Redesigning a minibinder against the avian leukosis virus RNase H domain

The starting design was a 67-residue minibinder with two strands and three helices, lying along a strand of the RNase H type-1 domain of the Gag-Pol polyprotein from avian leukosis virus subgroup A. All structures and binding effects here came from computational prediction, not laboratory measurement.

Target: PVPGPTAFTDASSSTHKGVVVWREGPRWEIKEIADLGASVQQLEARAVAMALLLWPTTPTNVVTDSAFVAKMLLKMGQEGVPSTAAAFILEDALSQRSAMAAVLHVRSHSEVPGFFTEGNDVADSQATFQAY

Starting design: QPPWEYFYGGMVFIDQDLIFEEIKKLVSPGEYKEYAKRLMRIFHEGVETGDLEEFRRRVNELIEEAQ

In silico complex, binder last:
């Protein structure tokens, strides 16, 4: 973790949305993208990239429960950037930053109360929300 | 360098799932839930302080206690 704001990410194949949420004072703020043609894996990566770009000059924590993103980030560091859309999106977001980021891969739906559980729950709710 | 941390391009990547898996190997099923709660607290407090070295110390202490 780094000294700065924290954003939580999620995506849903049922709504075709990727979301980023963060807290400002007493309220959760939301930013989302929708893409009917994107896989949930692509949307998860785009959500993490979007979170990385919220504060490009400020140390930032980004939280994801995506095993796909976690494996991609590990591969990028070990083997170089793969020729995939998700890797390019993540690399592009990192390259635009001037401040350090921490990307935290966490488990979803934890029974442990606290900030991470609340943030993950908000992100999940927004990703799956369908307005009528 | 622990297996759950990695540095790349101005990013530190931290994989909580790998830490959970390590704890799972080290403790009995009856102990696991309490260690998992402690790990979640370490993460929550770590982002609040932004102190990476203190975060690392607390994770290492938790793992050492589990051994």
């Amino acid at each position: 973790p780094v000294p700065g704001p924290t954003a939580f990410t999620d995506a849903s194949s049922s709504t075709h949305k990727g979301v980023v949420v963060w807290r400002e004072g007493p309220r959760w703020e939301i930013k989302e993208i929708a893409d009917l043609g994107a896989s949930v894996q692509q949307l998860e990566a785009r959500a993490v990239a979007m979170a990385l770009l919220l504060w490009p000059t400020t140390p930032t924590n980004v939280v994801t429960d995506s095993a796909f993103v976690a494996k991609m980030l590990l591969k990028m560091g070990q083997e170089g950037v793969p020729s995939t859309a998700a890797a390019f999106i993540l690399e592009d977001a990192l390259s635009q930053r001037s401040a350090m980021a921490a990307v935290l891969h966490v488990r979803s739906h934890s029974e442990v109360p606290g900030f991470f559980t609340e943030g993950n729950d908000v992100a999940d709710s927004q990703a799956t929300f369908q307005a009528y | 360098q622990p297996p759950w941390e990695y540095f790349y391009g101005g990013m530190v990547f931290i994989d909580q799932d790998l830490i959970f898996e390590e704890i799972k190997k080290l403790v009995s099923p009856g102990e696991y839930k309490e260690y998992a709660k402690r790990l979640m607290r370490i993460f929550h407090e770590g982002v609040e302080t932004g102190d990476l070295e203190e975060f690392r110390r607390r994770v290492n202490e938790l793992i050492e206690e589990a051994q």

Below, spelled-out residues belong to the binder, and three-letter residues to the target unless marked otherwise.

The binder's second strand paired with the backbone of target Ala101, Val103 and His105. Its first strand reached Met76, Glu91 and Leu94, its first helix met Arg107, and its second helix covered Val112 through Phe116. Each candidate was built from and compared with the template, meaning the best design so far.

1. Glycine 10 to asparagine came with alanine 36 to arginine and methionine 40 to leucine. The loop glycine had bonded to Ala101, the methionine had touched Val112, and the alanine had no lasting contact. Predicted binding was on par with the template. Asparagine added hydrogen bonds to the Arg97 and Ala99 backbones and leucine reached Ser110, without evident net benefit.

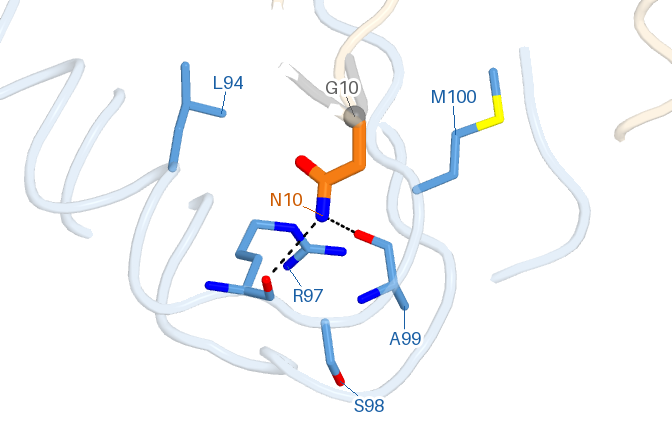
Glycine 10 to asparagine near Arg97 and Ala99, with the old residue gray, the new orange and the target's blue. In every panel, a dashed line is a polar contact in that particular model; only those that persist from model to model count as bonds in the text.

2. Phenylalanine 20 to leucine replaced a first-helix ring resting against Arg107. This candidate was predicted to associate more readily and became the template. Leucine kept that contact, while aspartate 17 reached His105 and methionine 40 reached Val106 and Ser110. The smaller side chain may have let the helices settle closer.

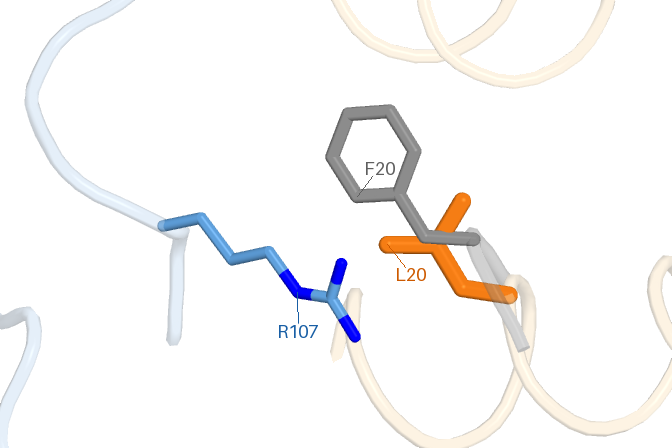
Phenylalanine 20 to leucine beside Arg107.

3. Isoleucine 14 to leucine altered a strand residue that paired with Val103 and His105 and touched Leu104. Its computed binding was judged about equivalent. Leucine preserved these interactions and added Pro1, suggesting that either hydrophobic shape fitted.

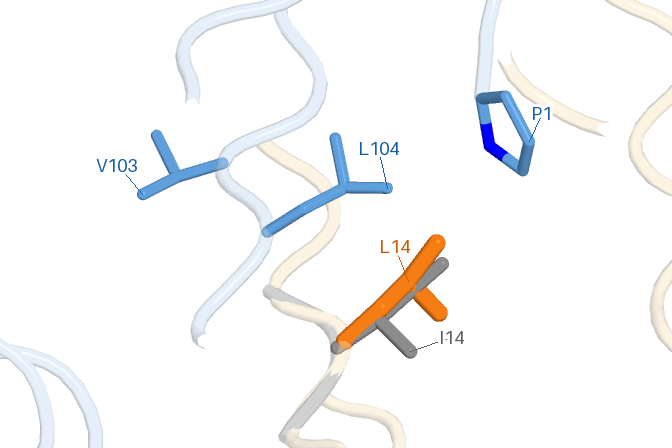
Isoleucine 14 to leucine with Pro1, Val103 and Leu104.

4. Methionine 40 to glutamine, on the second helix against Val106, Ser110 and Val112, yielded a binder predicted to match the template. Glutamine lost Val106 but hydrogen-bonded to Ser110, plausibly an even trade.

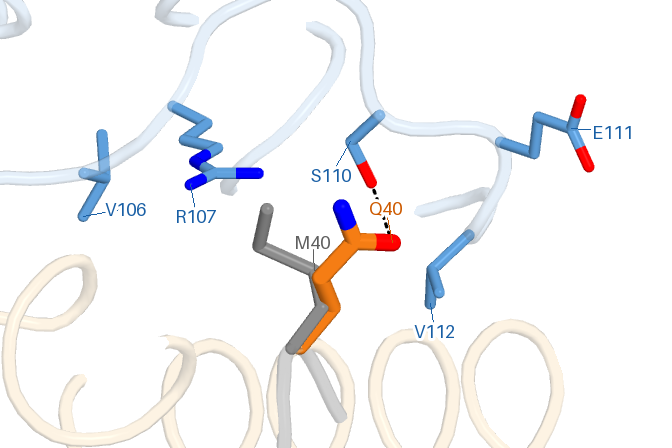
Methionine 40 to glutamine among Val106, Ser110 and Val112.

5. Isoleucine 14 to threonine, histidine 44 to tryptophan and valine 47 to isoleucine came together. The first had touched Leu104, the second Val112 and Phe116, and the third Thr6 and Phe116. Modelled binding stayed roughly level. Threonine lost Leu104, but isoleucine 47 picked it up and tryptophan spread onto Pro113 and Gly114, perhaps compensating.

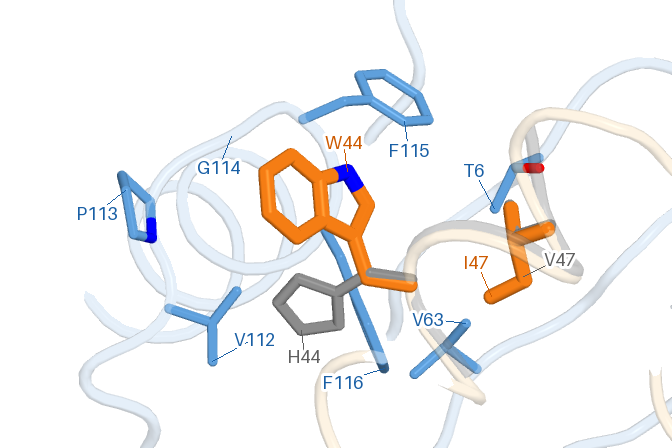
Valine 47 to isoleucine and histidine 44 to tryptophan near Thr6, Pro113 and Phe116.

6. Glutamine 16 to threonine joined tyrosine 32 to glutamate and glycine 46 to phenylalanine. The first-helix glutamine had lain against Val106 and bonded to the Arg107 backbone; the others had only grazed the target. This candidate was predicted to associate far less readily. Threonine lost both interactions, probably for lack of reach, though the new charge or the bulky ring against Leu104 could also have hurt.

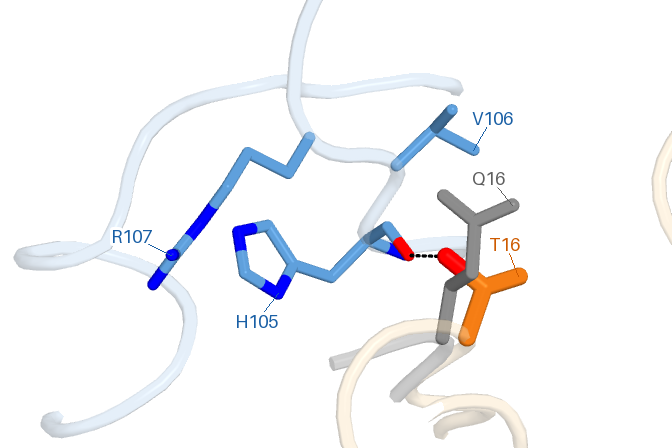
Glutamine 16 to threonine beside His105, Val106 and Arg107.

7. Phenylalanine 7 to tyrosine and glutamine 16 to aspartate changed residues touching Met100 and Val106, respectively. Computed binding was judged worse. Both contacts survived, but the hydrogen bond to the Arg107 backbone disappeared, plausibly because aspartate is shorter and lacks glutamine's amide donor.

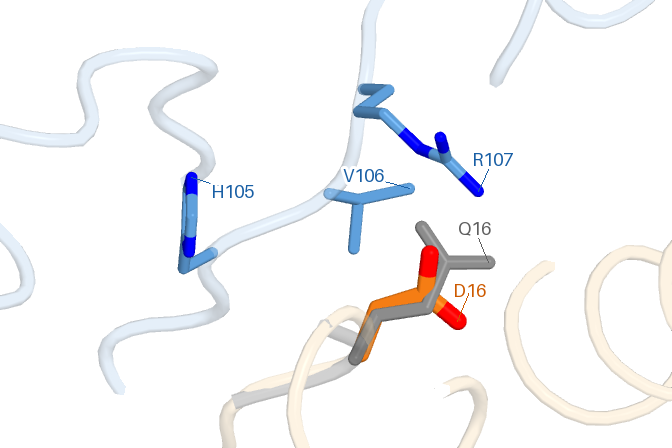
Glutamine 16 to aspartate near Val106 and Arg107.

8. Glutamate 48 to tyrosine, at a second-helix position skimming Phe115, yielded a slightly looser binder in the prediction. The ring found no stable partner, and the contacts did not explain the dip.

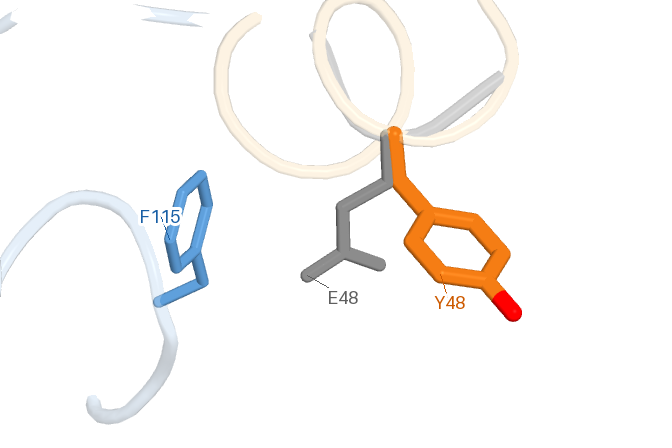
Glutamate 48 to tyrosine near Phe115.

9. Methionine 11 to tryptophan accompanied histidine 44 to glutamate. The strand methionine had nestled among Leu73, Leu94 and Val103, the histidine against Val112 and Phe116. Expected binding was on par with the template. Glutamate hydrogen-bonded to the Phe115 and Phe116 backbones, while tyrosine 8 lost Met76 and Glu91. Crowding by tryptophan may have cancelled a gain.

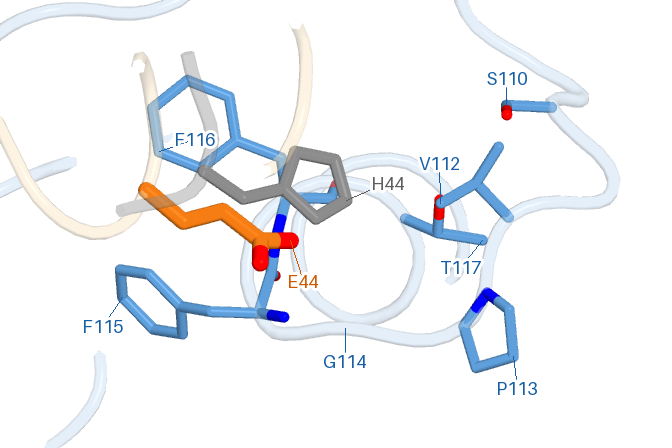
Histidine 44 to glutamate beside Gly114, Phe115 and Phe116.

10. Isoleucine 14 to serine and arginine 41 to valine replaced residues that had covered Leu104 and brushed Val112, respectively. The candidate was predicted to associate less readily. Valine settled against Val112, but serine lost Leu104, and aspartate 17 lost its Arg107 salt bridge. Since threonine had been tolerated in candidate 5, losing Leu104 was probably only part of the cause.

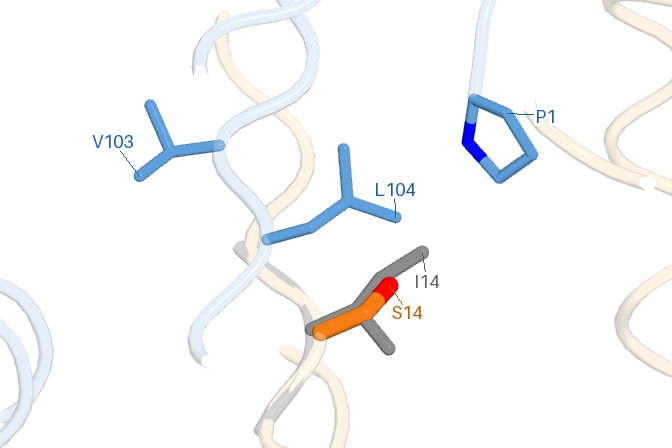
Isoleucine 14 to serine near Val103 and Leu104.

11. Tyrosine 32 to phenylalanine was paired with histidine 44 to glutamate. The tyrosine had skimmed Arg107, and the histidine had touched Val112 and Phe116. Computed binding was judged better, making this the template. Phenylalanine made no lasting contact, while glutamate again bonded to the Phe115 and Phe116 backbones, now with tyrosine 8 undisturbed. A carboxylate suits exposed backbone NH groups, a likely explanation, although neither change was tested alone.

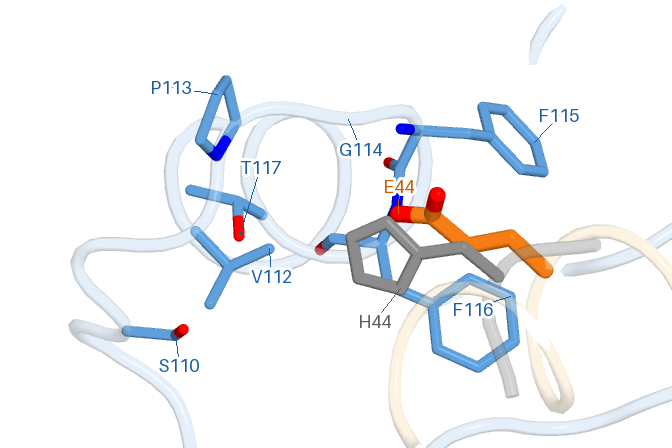
Histidine 44 to glutamate with Val112, Phe115 and Phe116.

12. Tyrosine 6 to alanine, phenylalanine 13 to valine and methionine 40 to glutamine were combined. The tyrosine had touched Leu74; the phenylalanine Ala70, Leu73, Val103 and His105; the methionine Val106, Val112 and Phe116. Together they yielded a slightly tighter predicted binder, which became the template. Alanine met Leu74 and Gly77, valine met Leu73 and Leu74, and position 40 lost Val106. Glutamine 16 regained an Arg107 backbone bond lost in candidate 11. Smaller side chains perhaps seated the strands better.

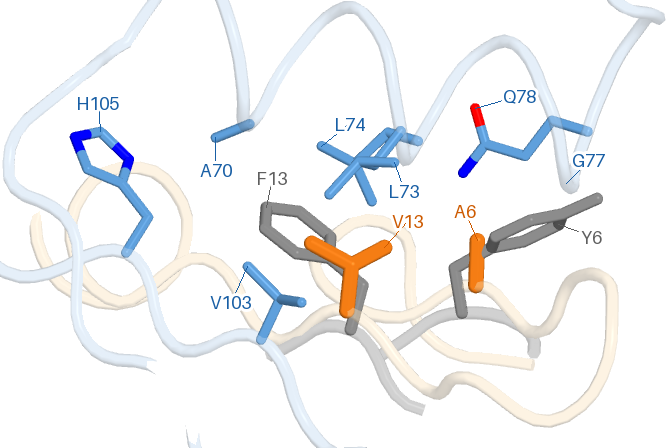
Phenylalanine 13 to valine and tyrosine 6 to alanine near Leu73, Leu74 and Gly77.

13. Proline 3 to glutamine came with alanine 6 to tryptophan and tyrosine 8 to leucine. The proline had grazed Leu74, the alanine had touched Leu74 and Gly77, and the tyrosine had spanned Met76, Gly77, Val81, Glu91 and Leu94. Predicted binding was looser. Glutamine had no steady partner, tryptophan lost Gly77, and leucine kept only Met76 and Leu94, suggesting that this patch preferred tyrosine's reach and hydroxyl.

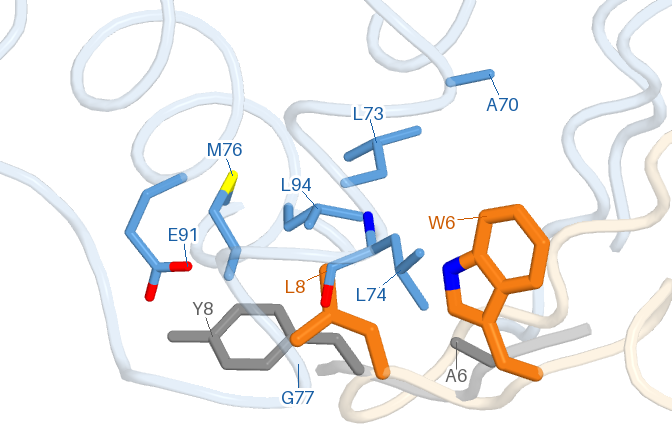
Tyrosine 8 to leucine and alanine 6 to tryptophan near Leu74, Met76 and Glu91.

14. Tyrosine 8 to phenylalanine joined aspartate 15 to lysine and phenylalanine 32 to tyrosine. The first two had hydrogen-bonded to Glu91 and His105, respectively, and the third had brushed Arg107. This candidate was expected to associate less readily. Both bonds vanished, apparently outweighing a new one from tyrosine 32 to Arg107.

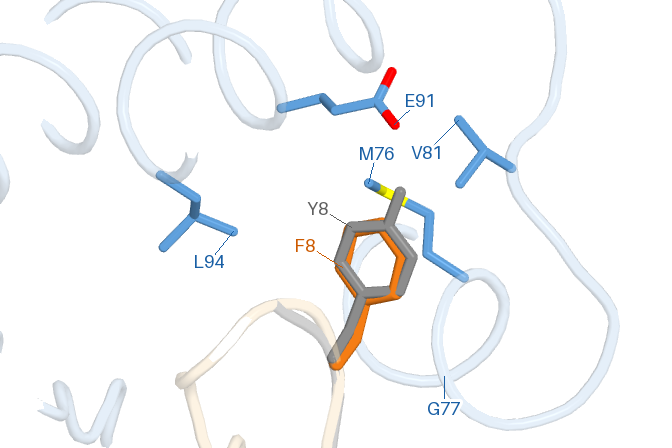
Tyrosine 8 to phenylalanine among Met76, Glu91 and Leu94.

15. Valine 13 to alanine accompanied lysine 33 to tyrosine and glycine 50 to tyrosine. The valine had rested on Leu73 and Leu74, while the others hardly reached the target. Modelled binding was judged worse. Tyrosine 33 bonded to the Glu111 backbone, but alanine lost Leu74, so position 13 may have become too small.

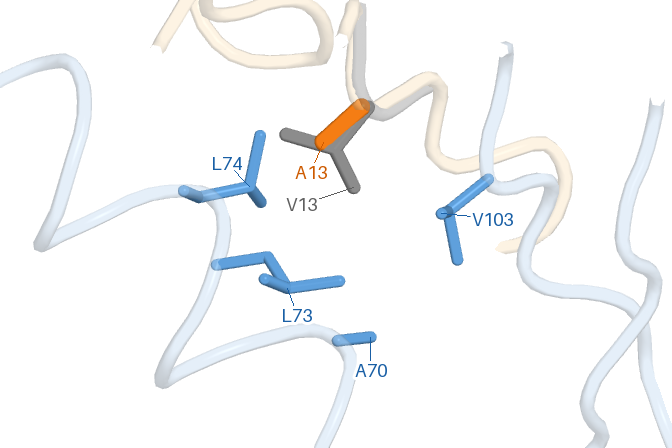
Valine 13 to alanine beside Leu73 and Leu74.

16. Methionine 11 to tryptophan and glutamine 16 to methionine replaced one residue among Leu73, Leu94, Ala101 and Val103 and another bonded to Arg107. They yielded a looser predicted binder. Tryptophan lost Val103 and tyrosine 8 shifted off Met76 and Val81. Methionine could not supply the Arg107 backbone bond, which probably contributed.

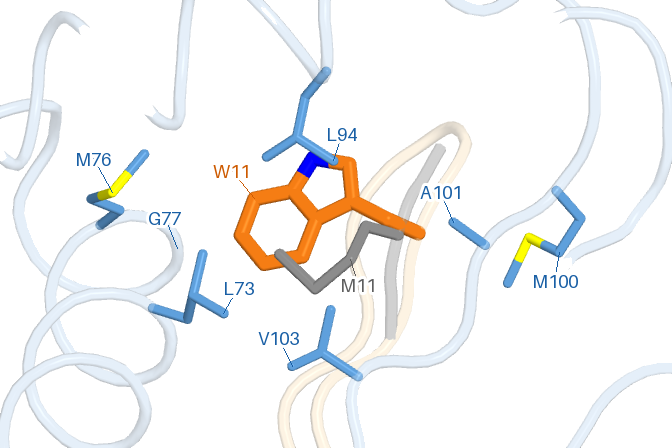
Methionine 11 to tryptophan among Leu73, Leu94 and Val103.

17. Phenylalanine 43 to tryptophan and phenylalanine 55 to tryptophan enlarged two helix residues, the first against Leu104, Val106 and Phe116, the second against Pro1. Expected binding was looser than the template's. Neither ring gained a partner and position 43 lost Val106, suggesting that the extra bulk fitted poorly.

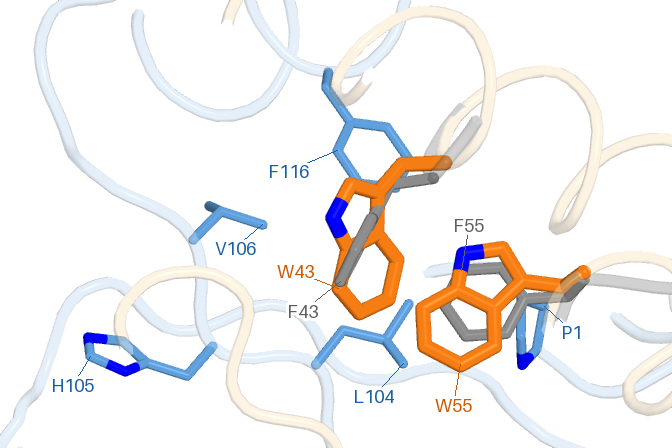
Phenylalanines 43 and 55 to tryptophan near Pro1, Leu104 and Phe116.

18. Isoleucine 14 to leucine revisited the strand position over Leu104 on the newer template. It was predicted to associate about as readily. Leucine again kept the backbone pairing and added Pro1, so the two appeared interchangeable.

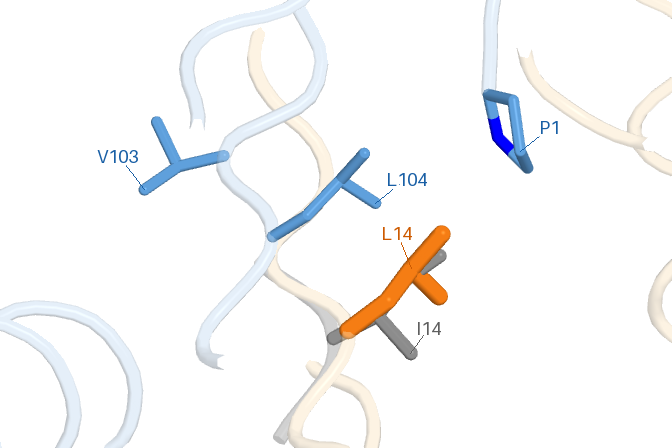
Isoleucine 14 to leucine beside Pro1 and Leu104.

19. Leucine 20 to phenylalanine came with alanine 36 to serine and glutamine 40 to leucine. Position 20 had touched Arg107, position 40 Val112 and Phe116, and position 36 nothing consistently. Computed binding was judged about equivalent. Those contacts stayed the same, so leucine 20's earlier advantage may have depended on its surroundings or been offset here.

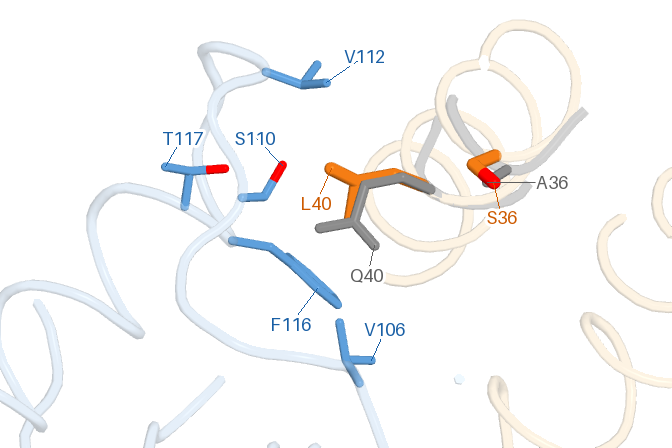
Glutamine 40 to leucine and alanine 36 to serine with Val112 and Phe116.

The best design was candidate 12, predicted to bind far better than the start, with a confidently modelled interface. It carried alanine 6, valine 13, leucine 20, phenylalanine 32, glutamine 40 and glutamate 44.

Final design: QPPWEAFYGGMVVIDQDLILEEIKKLVSPGEFKEYAKRLQRIFEEGVETGDLEEFRRRVNELIEEAQ

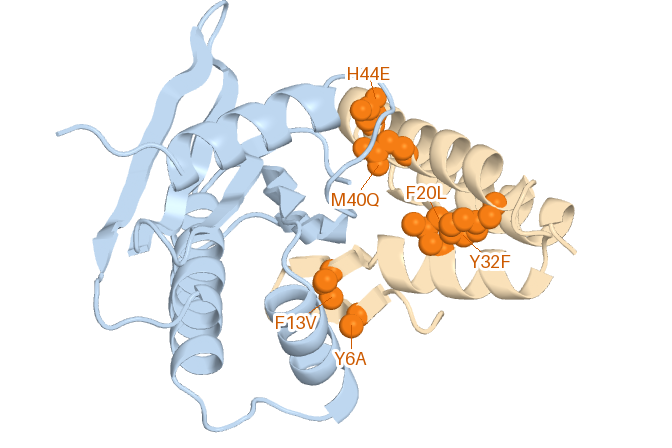
The final complex, with the target pale blue, the binder pale orange and the changed side chains as orange spheres.

The predictions favored a binder strand paired along target Ala101 to His105, with moderately sized hydrophobic side chains: binder Met11, Val13, and isoleucine or leucine at 14. Around it they favored well-placed polar groups: binder Tyr8 for target Glu91, binder Asp15 for target His105, binder Gln16 and Asp17 for the backbone and charge of target Arg107, and binder Glu44 for the backbones of target Phe115 and Phe116. Leucine 20 and phenylalanine 43 suited the helical face, while position 40 accepted methionine, glutamine or leucine.

The predictions argued against replacing tyrosine 8 or glutamine 16, shrinking position 13 to alanine or 14 to serine, and putting tryptophan at both 43 and 55. Most of these preferences were inferred from combined changes, so the share belonging to any one residue remained uncertain.